Mutations in a minibinder against a VOC family protein

The target was a VOC family protein.

Target sequence: MIQGFSHIQLVVRDVAASAAFYRTVLGMDDLTSGVLDSGPYAALRHPAAGFVVGLQTAAADDPSGTATPGVEHLSFAVTDLVALERLRADLAAEGFAVGEIFEEAVSHNVRLTDPDGLTVELTAPKPLSRPA

Starting binder sequence: SKRDRAKKAVMQMAVYFDLDADGELVNAIVDIAEEYGLDVLENIEEIAKMINLHEDEGLSIEEFAEIYKSVIESR

Modelled complex:
């Protein structure tokens, strides 16, 4: 069911500086960048290993306005939605506080909180058609 | 926000398909989706086709916007 590591999402103070760090230190390629209403963002992919590092700042609509650097979530790949549904049901039956499955653009996901408060995500790809 | 969710959706798709989508192109797509009341998730595969066309044909943002609007209006 688990296929491997998918991506890590980081909250950082300076997205451009962090992107430069991962590009240089890990040899990662820029995938995308821009500015959300909540602040700058970027994503990089390792060209050989395939994992993604996502970078964001604190949400613009946060009343505090303070960015706290850290891991927003870790994400691990699951084969497909059927496997994700099964895994979620098994985890819930074992007593884990597993969230509801939610949809994103290219995936279905579920989240848990580990013993230290870290958000762990399981992500299953949608069967989308690649553009011709 | 709704706009940020739409931007994230386009970017997630671009990453997934290994498509070039800079911020200017993403903004244009989201602006058009808002103008026409389109749900980006429901239209994600069509948007992927449009990004691919933009890259393949070397379109300006203005040319992209005209073509995408035409596609939307033709259905």
């Amino acid at each position: 069911m688990i296929q491997g590591f998918s991506h890590i999402q980081l909250v950082v103070r300076d997205v451009a500086a962090s992107a430069a760090f991962y590009r240089t230190v890990l040899g990662m390629d820029d995938l995308t960048s821009g500015v959300l209403d909540s602040g700058p963002y970027a994503a990089l992919r390792h060209p050989a290993a395939g994992f993604v590092v996502g970078l964001q700042t604190a949400a613009a609509d946060d009343p505090s306005g303070t960015a706290t650097p850290g891991v927003e979530h870790l994400s691990f790949a699951v084969t497909d939605l059927v496997a994700l549904e099964r895994l979620r049901a098994d985890l819930a039956a074992e007593g884990f506080a597993v969230g509801e499955i939610f949809e994103e653009a290219v995936s279905h996901n579920v989240r848990l909180t580990d013993p230290d408060g870290l958000t762990v995500e399981l992500t299953a790809p949608k069967p989308l058609s690649r553009p011709a | 926000s709704k706009r940020d969710r739409a931007k994230k959706a386009v970017m997630q798709m671009a990453v997934y398909f290994d498509l070039d989508a800079d911020g200017e192109l993403v903004n244009a797509i989201v602006d058009i989706a808002e103008e026409y009341g389109l749900d980006v998730l429901e239209n994600i595969e069509e948007i992927a086709k449009m990004i691919n066309l933009h890259e393949d044909e070397g379109l300006s943002i203005e040319e992209f916007a005209e073509i995408y609007k035409s596609v939307i209006e033709s259905r």

All structures and binding changes described here were computed by a model, and none was measured.

The first variant was D4H+A21M. Binder Asp4, in helix 1, lay against target Leu36 and the like-charged Asp37, and hydrogen-bonded to the backbone of Asp37 and Ser38. Binder Ala21, in a loop, grazed target Thr32. Introduced into the starting design, the pair produced a predicted loss in binding. The complex could not be modelled reliably, so the cause remained open.

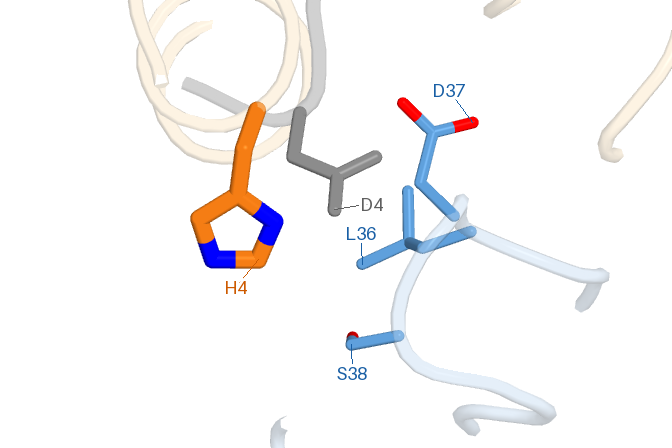
D4H beside target Leu36, Asp37 and Ser38, with the old side chain gray, the new one orange and target residues blue. Here and below, any dashes link polar atoms that lie close in one sampled model; the text follows the consensus of the predictions, so the two can differ.

F17W enlarged a helix 1 ring that rested along target loop residues Leu128 to Pro131. In this mutant, predicted binding was diminished. No dependable pose emerged, but the indole may have been too bulky for a site that accommodated phenylalanine.

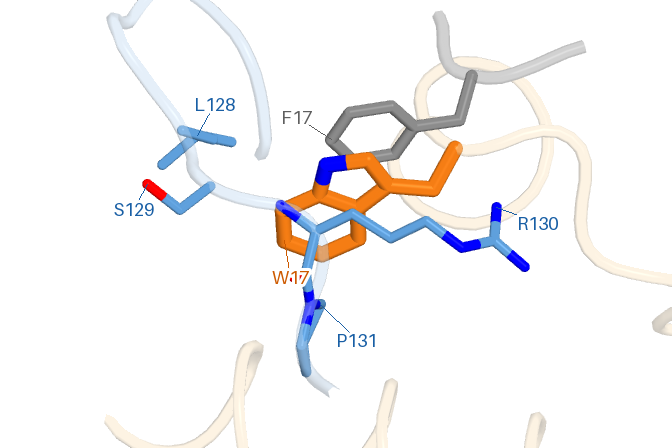
F17W beside target Leu128 to Pro131.

S1N replaced the binder's first residue, which hydrogen-bonded to target Asp37. Carrying it, the binder was essentially unchanged in computed binding, and the mutation was not kept. The asparagine only brushed Asp37, suggesting that this terminal bond contributed little.

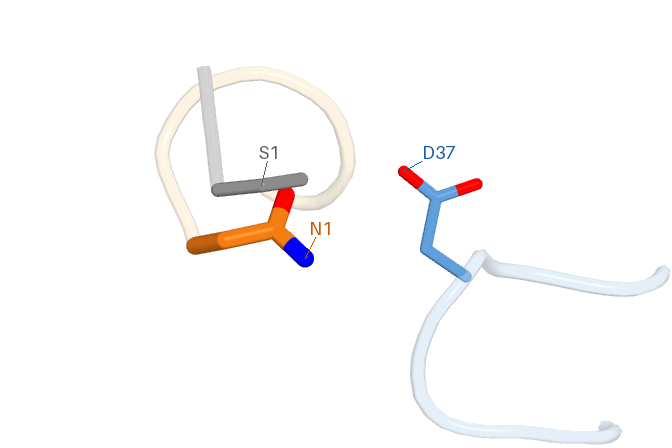
S1N beside target Asp37.

M13L+F17N altered binder Met13, marginally in contact with target Ala105 and Val106, and removed the ring lying along target Leu128 to Pro131. The predicted outcome was a loss of affinity. The binder's placement became uncertain. Losing the ring was the likelier cause, although the mutations were not tested separately.

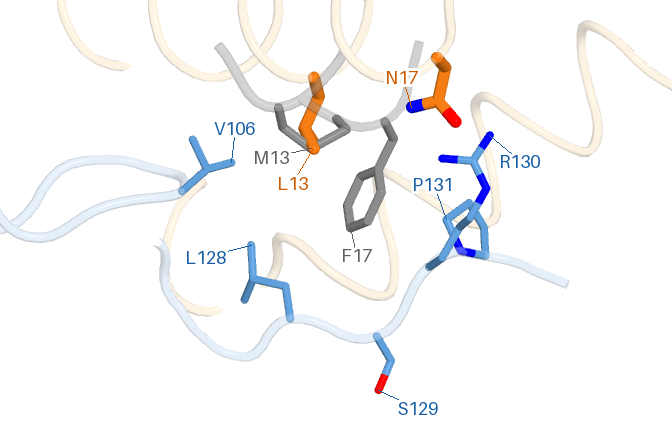
M13L+F17N laid onto the earlier design's pose, with target Val106 and Leu128 to Pro131.

L41A shortened a helix 3 side chain that touched target Ala105. After this mutation, the predicted affinity was higher, and the variant became the working design. The alanine still met Ala105. Binder Val15 gained contact with target Val52, and binder Tyr16 reached target Leu128 and hydrogen-bonded to the Lys126 backbone, while binder Leu19 left target Pro131. The smaller residue probably let neighbouring parts of the interface settle closer.

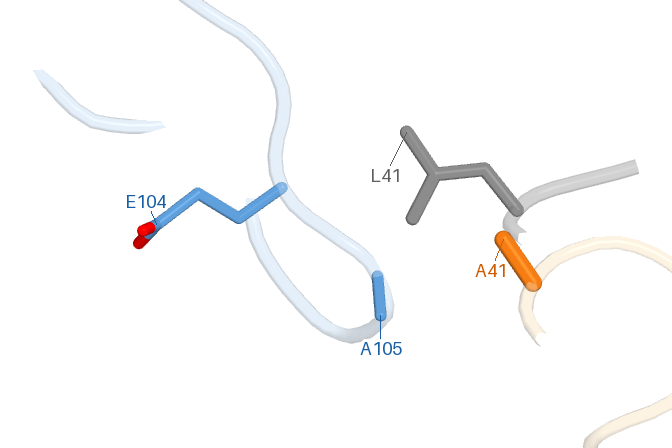
L41A beside target Glu104 and Ala105.

M11F+Q12N changed two neighbours in helix 1. Binder Met11 had touched target Thr32 and Tyr41, and binder Gln12 had hydrogen-bonded to target Glu104 and the Ala105 backbone. Relative to the working design, the pair made a poorer predicted binder. The phenylalanine met target Gly34 instead, and the asparagine bonded to target Tyr41. A rigid ring and a shorter amide apparently could not reach the original partners, and a new salt bridge from binder Arg3 to target Asp37 did not make up the difference.

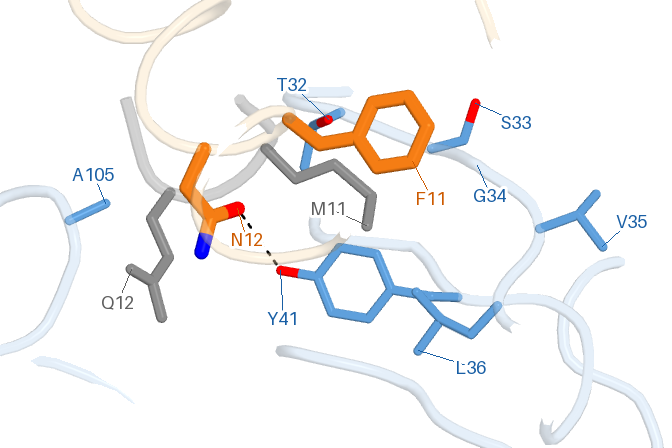
M11F+Q12N among target Thr32 to Leu36, Tyr41 and Ala105.

I44Y replaced a helix 3 residue in slight contact with target Ala105 and Leu128. Introduced into the working design, it produced no net change in modelled binding and was set aside. The tyrosine lay against target Leu128 and bonded to the Ser129 backbone, but binder Glu45 lost its hold on that serine, so gain and loss may have cancelled.

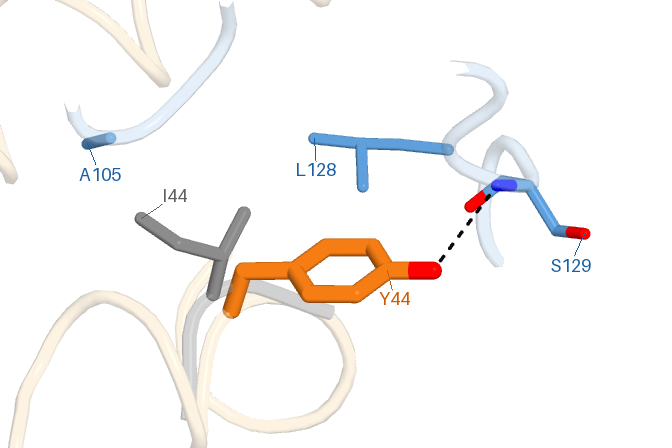
I44Y beside target Ala105, Leu128 and Ser129.

F17N+N52M removed the ring beside target Leu128 to Pro131 and replaced binder Asn52, which touched the same proline from helix 3. Predicted binding of this mutant was greatly diminished. No trustworthy complex was obtained, but disturbing two contacts with one target loop plausibly loosened that whole region.

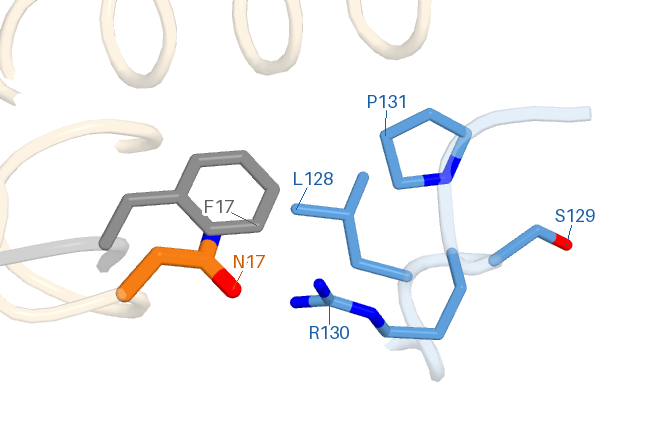
F17N beside target Leu128 to Pro131.

D20K+I44V reversed a loop charge at the fringe of target Asp30 and Leu31, and trimmed the isoleucine that skimmed target Ala105 and Leu128. Carrying both, the binder was improved in predicted binding and became the working design. Binder Lys20 remained peripheral, while Val44 sat more firmly against target Ala105. Relief of repulsion from target Asp30, a closer fit of the valine, or both could have been responsible.

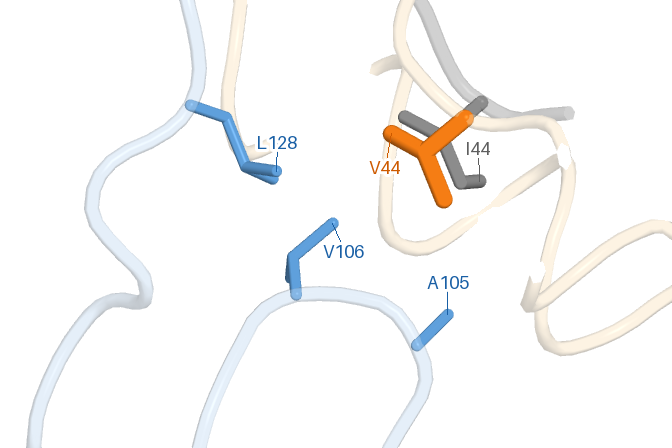
I44V beside target Ala105, Val106 and Leu128.

Y16N+K20W replaced that peripheral lysine and binder Tyr16, which extended from helix 1 to target Val106, Pro125 and Leu128 and bonded to the Lys126 backbone. The predicted outcome was a loss of affinity. The asparagine kept only the Val106 contact, and the tryptophan leaned on target Leu31. That addition probably failed to offset the lost aromatic surface and hydrogen bond.

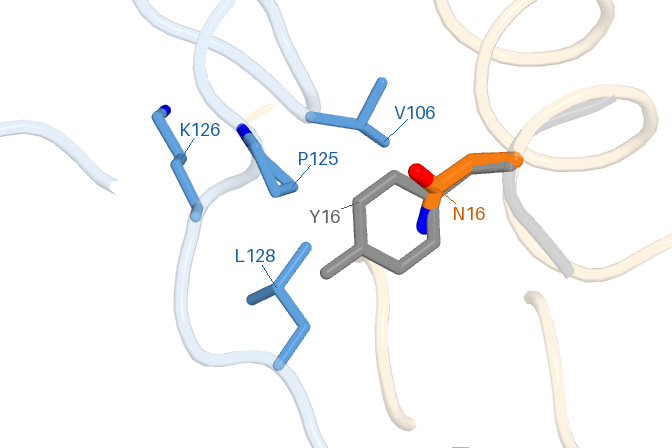
Y16N beside target Val106, Pro125, Lys126 and Leu128.

M11R+D56K changed the methionine lying against target Thr32 and Tyr41, along with a helix 3 aspartate that had no lasting target contact. After these mutations, the computed affinity was higher, and both entered the working design. Binder Arg11 retained both partners, Lys56 still made no stable contact, and binder Ala14 now met target Thr32. The flexible arginine seemed to stand in for methionine, and added positive charge may have suited the target's acidic residues, but neither mutation could be credited alone.

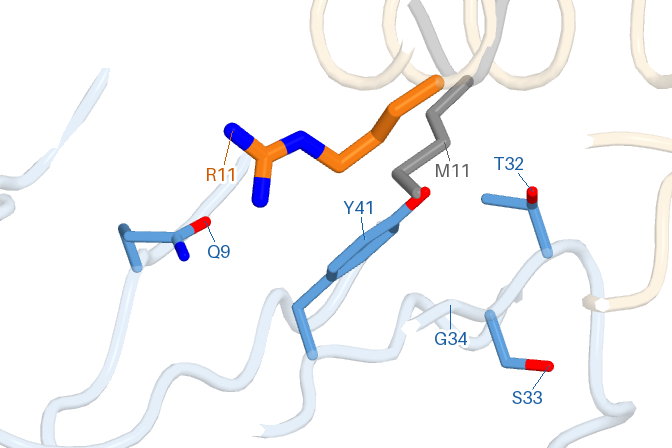
M11R among target Gln9, Thr32 to Gly34 and Tyr41.

N52S shortened a helix 3 residue touching target Pro131. Relative to the working design, it made an equivalent predicted binder and was not adopted. Serine kept the contact, suggesting that a small polar group sufficed.

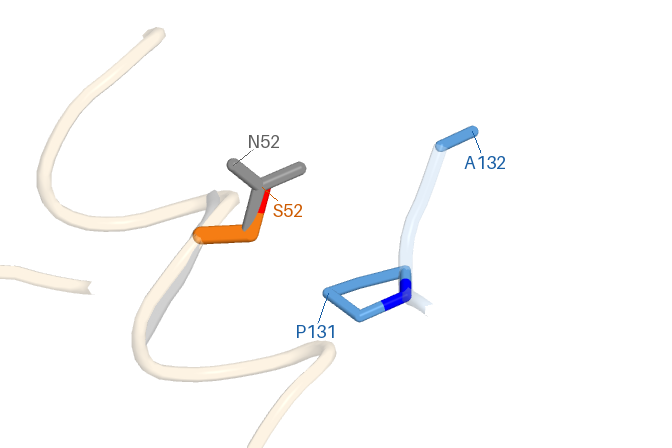
N52S beside target Pro131 and Ala132.

D22S+G23Y altered the entrance to helix 2, where binder Asp22 grazed target Ser33 and binder Gly23 shared a backbone hydrogen bond with it. Predicted binding was preserved in this mutant, which was not carried forward. The new serine stayed marginal, while the tyrosine gave up the bond for contact with target Gly34 and Val35, apparently an even trade.

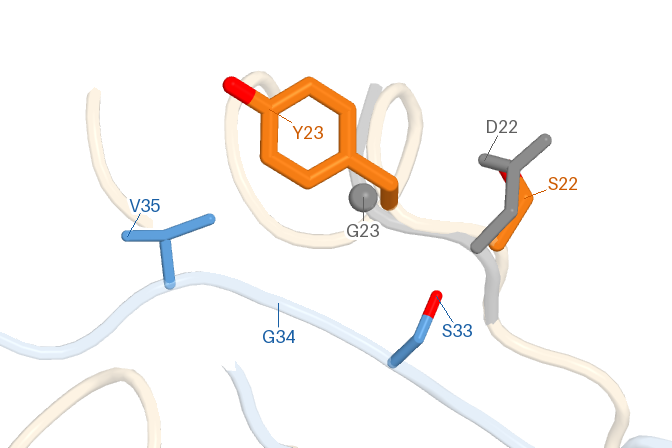
D22S+G23Y beside target Ser33, Gly34 and Val35.

G23E changed only the glycine bonded to target Ser33. Carrying it, the binder was about unchanged in expected binding, and the glycine stayed. Glutamate kept the backbone bond and added contact with target Gly34, which seemed to be worth little.

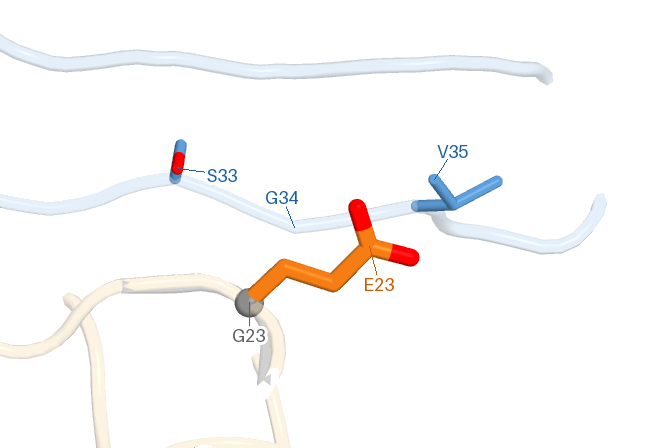
G23E beside target Ser33, Gly34 and Val35.

D4G+A48L removed the side chain that engaged target Leu36 and Asp37, and enlarged a helix 3 alanine resting on target Pro131. The predicted outcome was a large loss of affinity. The glycine made no persistent contact, the leucine scarcely reached the proline, and binder Lys7 and Gln12 lost hydrogen bonds to the target backbone. Both ends of the interface had probably loosened, despite a new salt bridge from binder Lys8 to target Glu104.

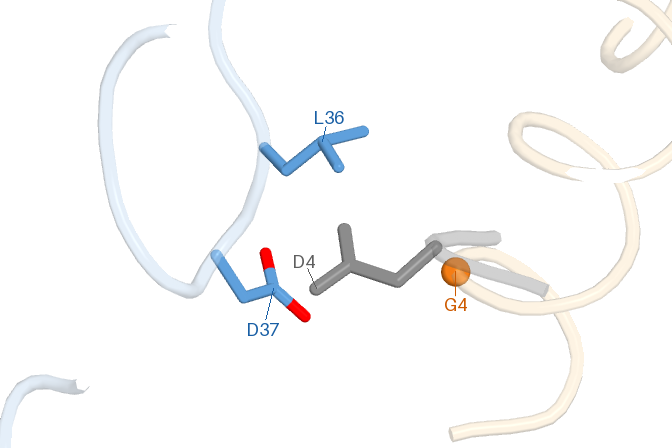
D4G beside target Leu36 and Asp37.

D4L+E45L replaced the same aspartate and binder Glu45, which touched target Leu128 and Ser129 from helix 3 and bonded to the latter's backbone. After these mutations, the predicted affinity was much lower. The model could not place the binder with confidence. Leucine side chains cannot form hydrogen bonds, so the loss of two polar anchors was a possible explanation.

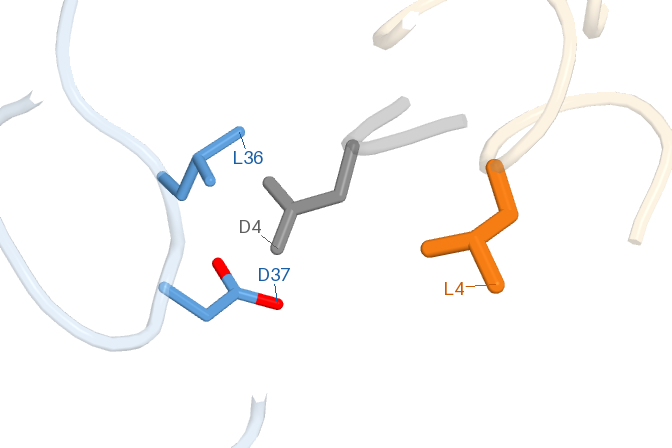
D4L laid onto the earlier design's pose, with target Leu36 and Asp37.

Y16W+E45W replaced that glutamate and binder Tyr16, which touched target Val106, Pro125 and Leu128 and by then hydrogen-bonded to Lys126, Leu128 and Arg130. Relative to the working design, the pair made a far poorer predicted binder. Binder Trp16 kept only target Val106 and Pro125. Binder Trp45 spread over target Ser129 to Pro131, and binder Ala48 and Asn52 lost that proline. The bulky rings may have displaced the target loop while sacrificing its hydrogen bonds to the binder.

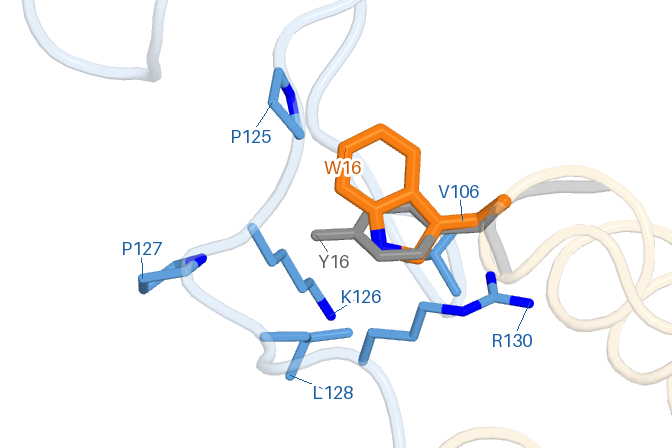
Y16W among target Val106, Pro125 to Leu128 and Arg130.

The best design overall carried M11R+D20K+L41A+I44V+D56K and was predicted to bind far better than the starting design.

Final binder sequence: SKRDRAKKAVRQMAVYFDLKADGELVNAIVDIAEEYGLDVAENVEEIAKMINLHEKEGLSIEEFAEIYKSVIESR

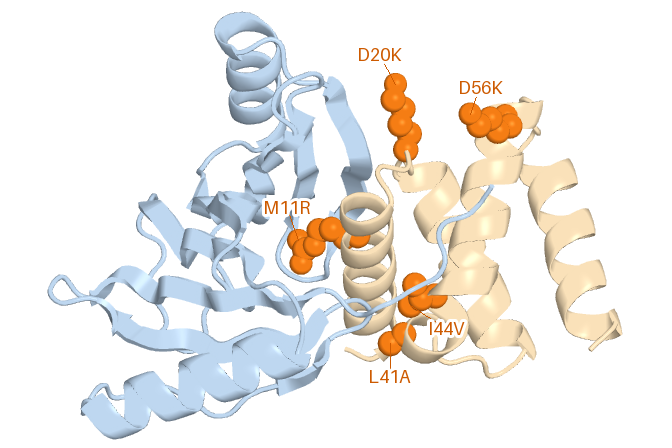
The final complex, with the target pale blue, the binder pale orange and side chains that differ from the start as orange spheres.

The predictions favored a binder that held the target loop from Pro125 to Pro131 with tyrosine at position 16 and phenylalanine at 17. Every variant with tryptophan or asparagine at either position fared worse, although only F17W was tested alone. They also favored keeping binder Asp4, Gln12 and Glu45, which hydrogen-bonded to the target backbone, and a long, flexible side chain at 11 against target Thr32 and Tyr41, all on the evidence of paired mutations.

On helix 3, the preferred residues were small: most clearly binder Ala41 facing target Ala105, and more tentatively Val44 beside it and Ala48 facing target Pro131. Added positive charge at binder positions 11, 20 and 56 accompanied predicted gains, while positions 1, 22, 23 and 52 accepted some substitutions without benefit. The changes to avoid, by these predictions, were removing the aromatic rings, crowding the target loop they held, and exchanging the polar anchors for glycine or hydrophobic residues.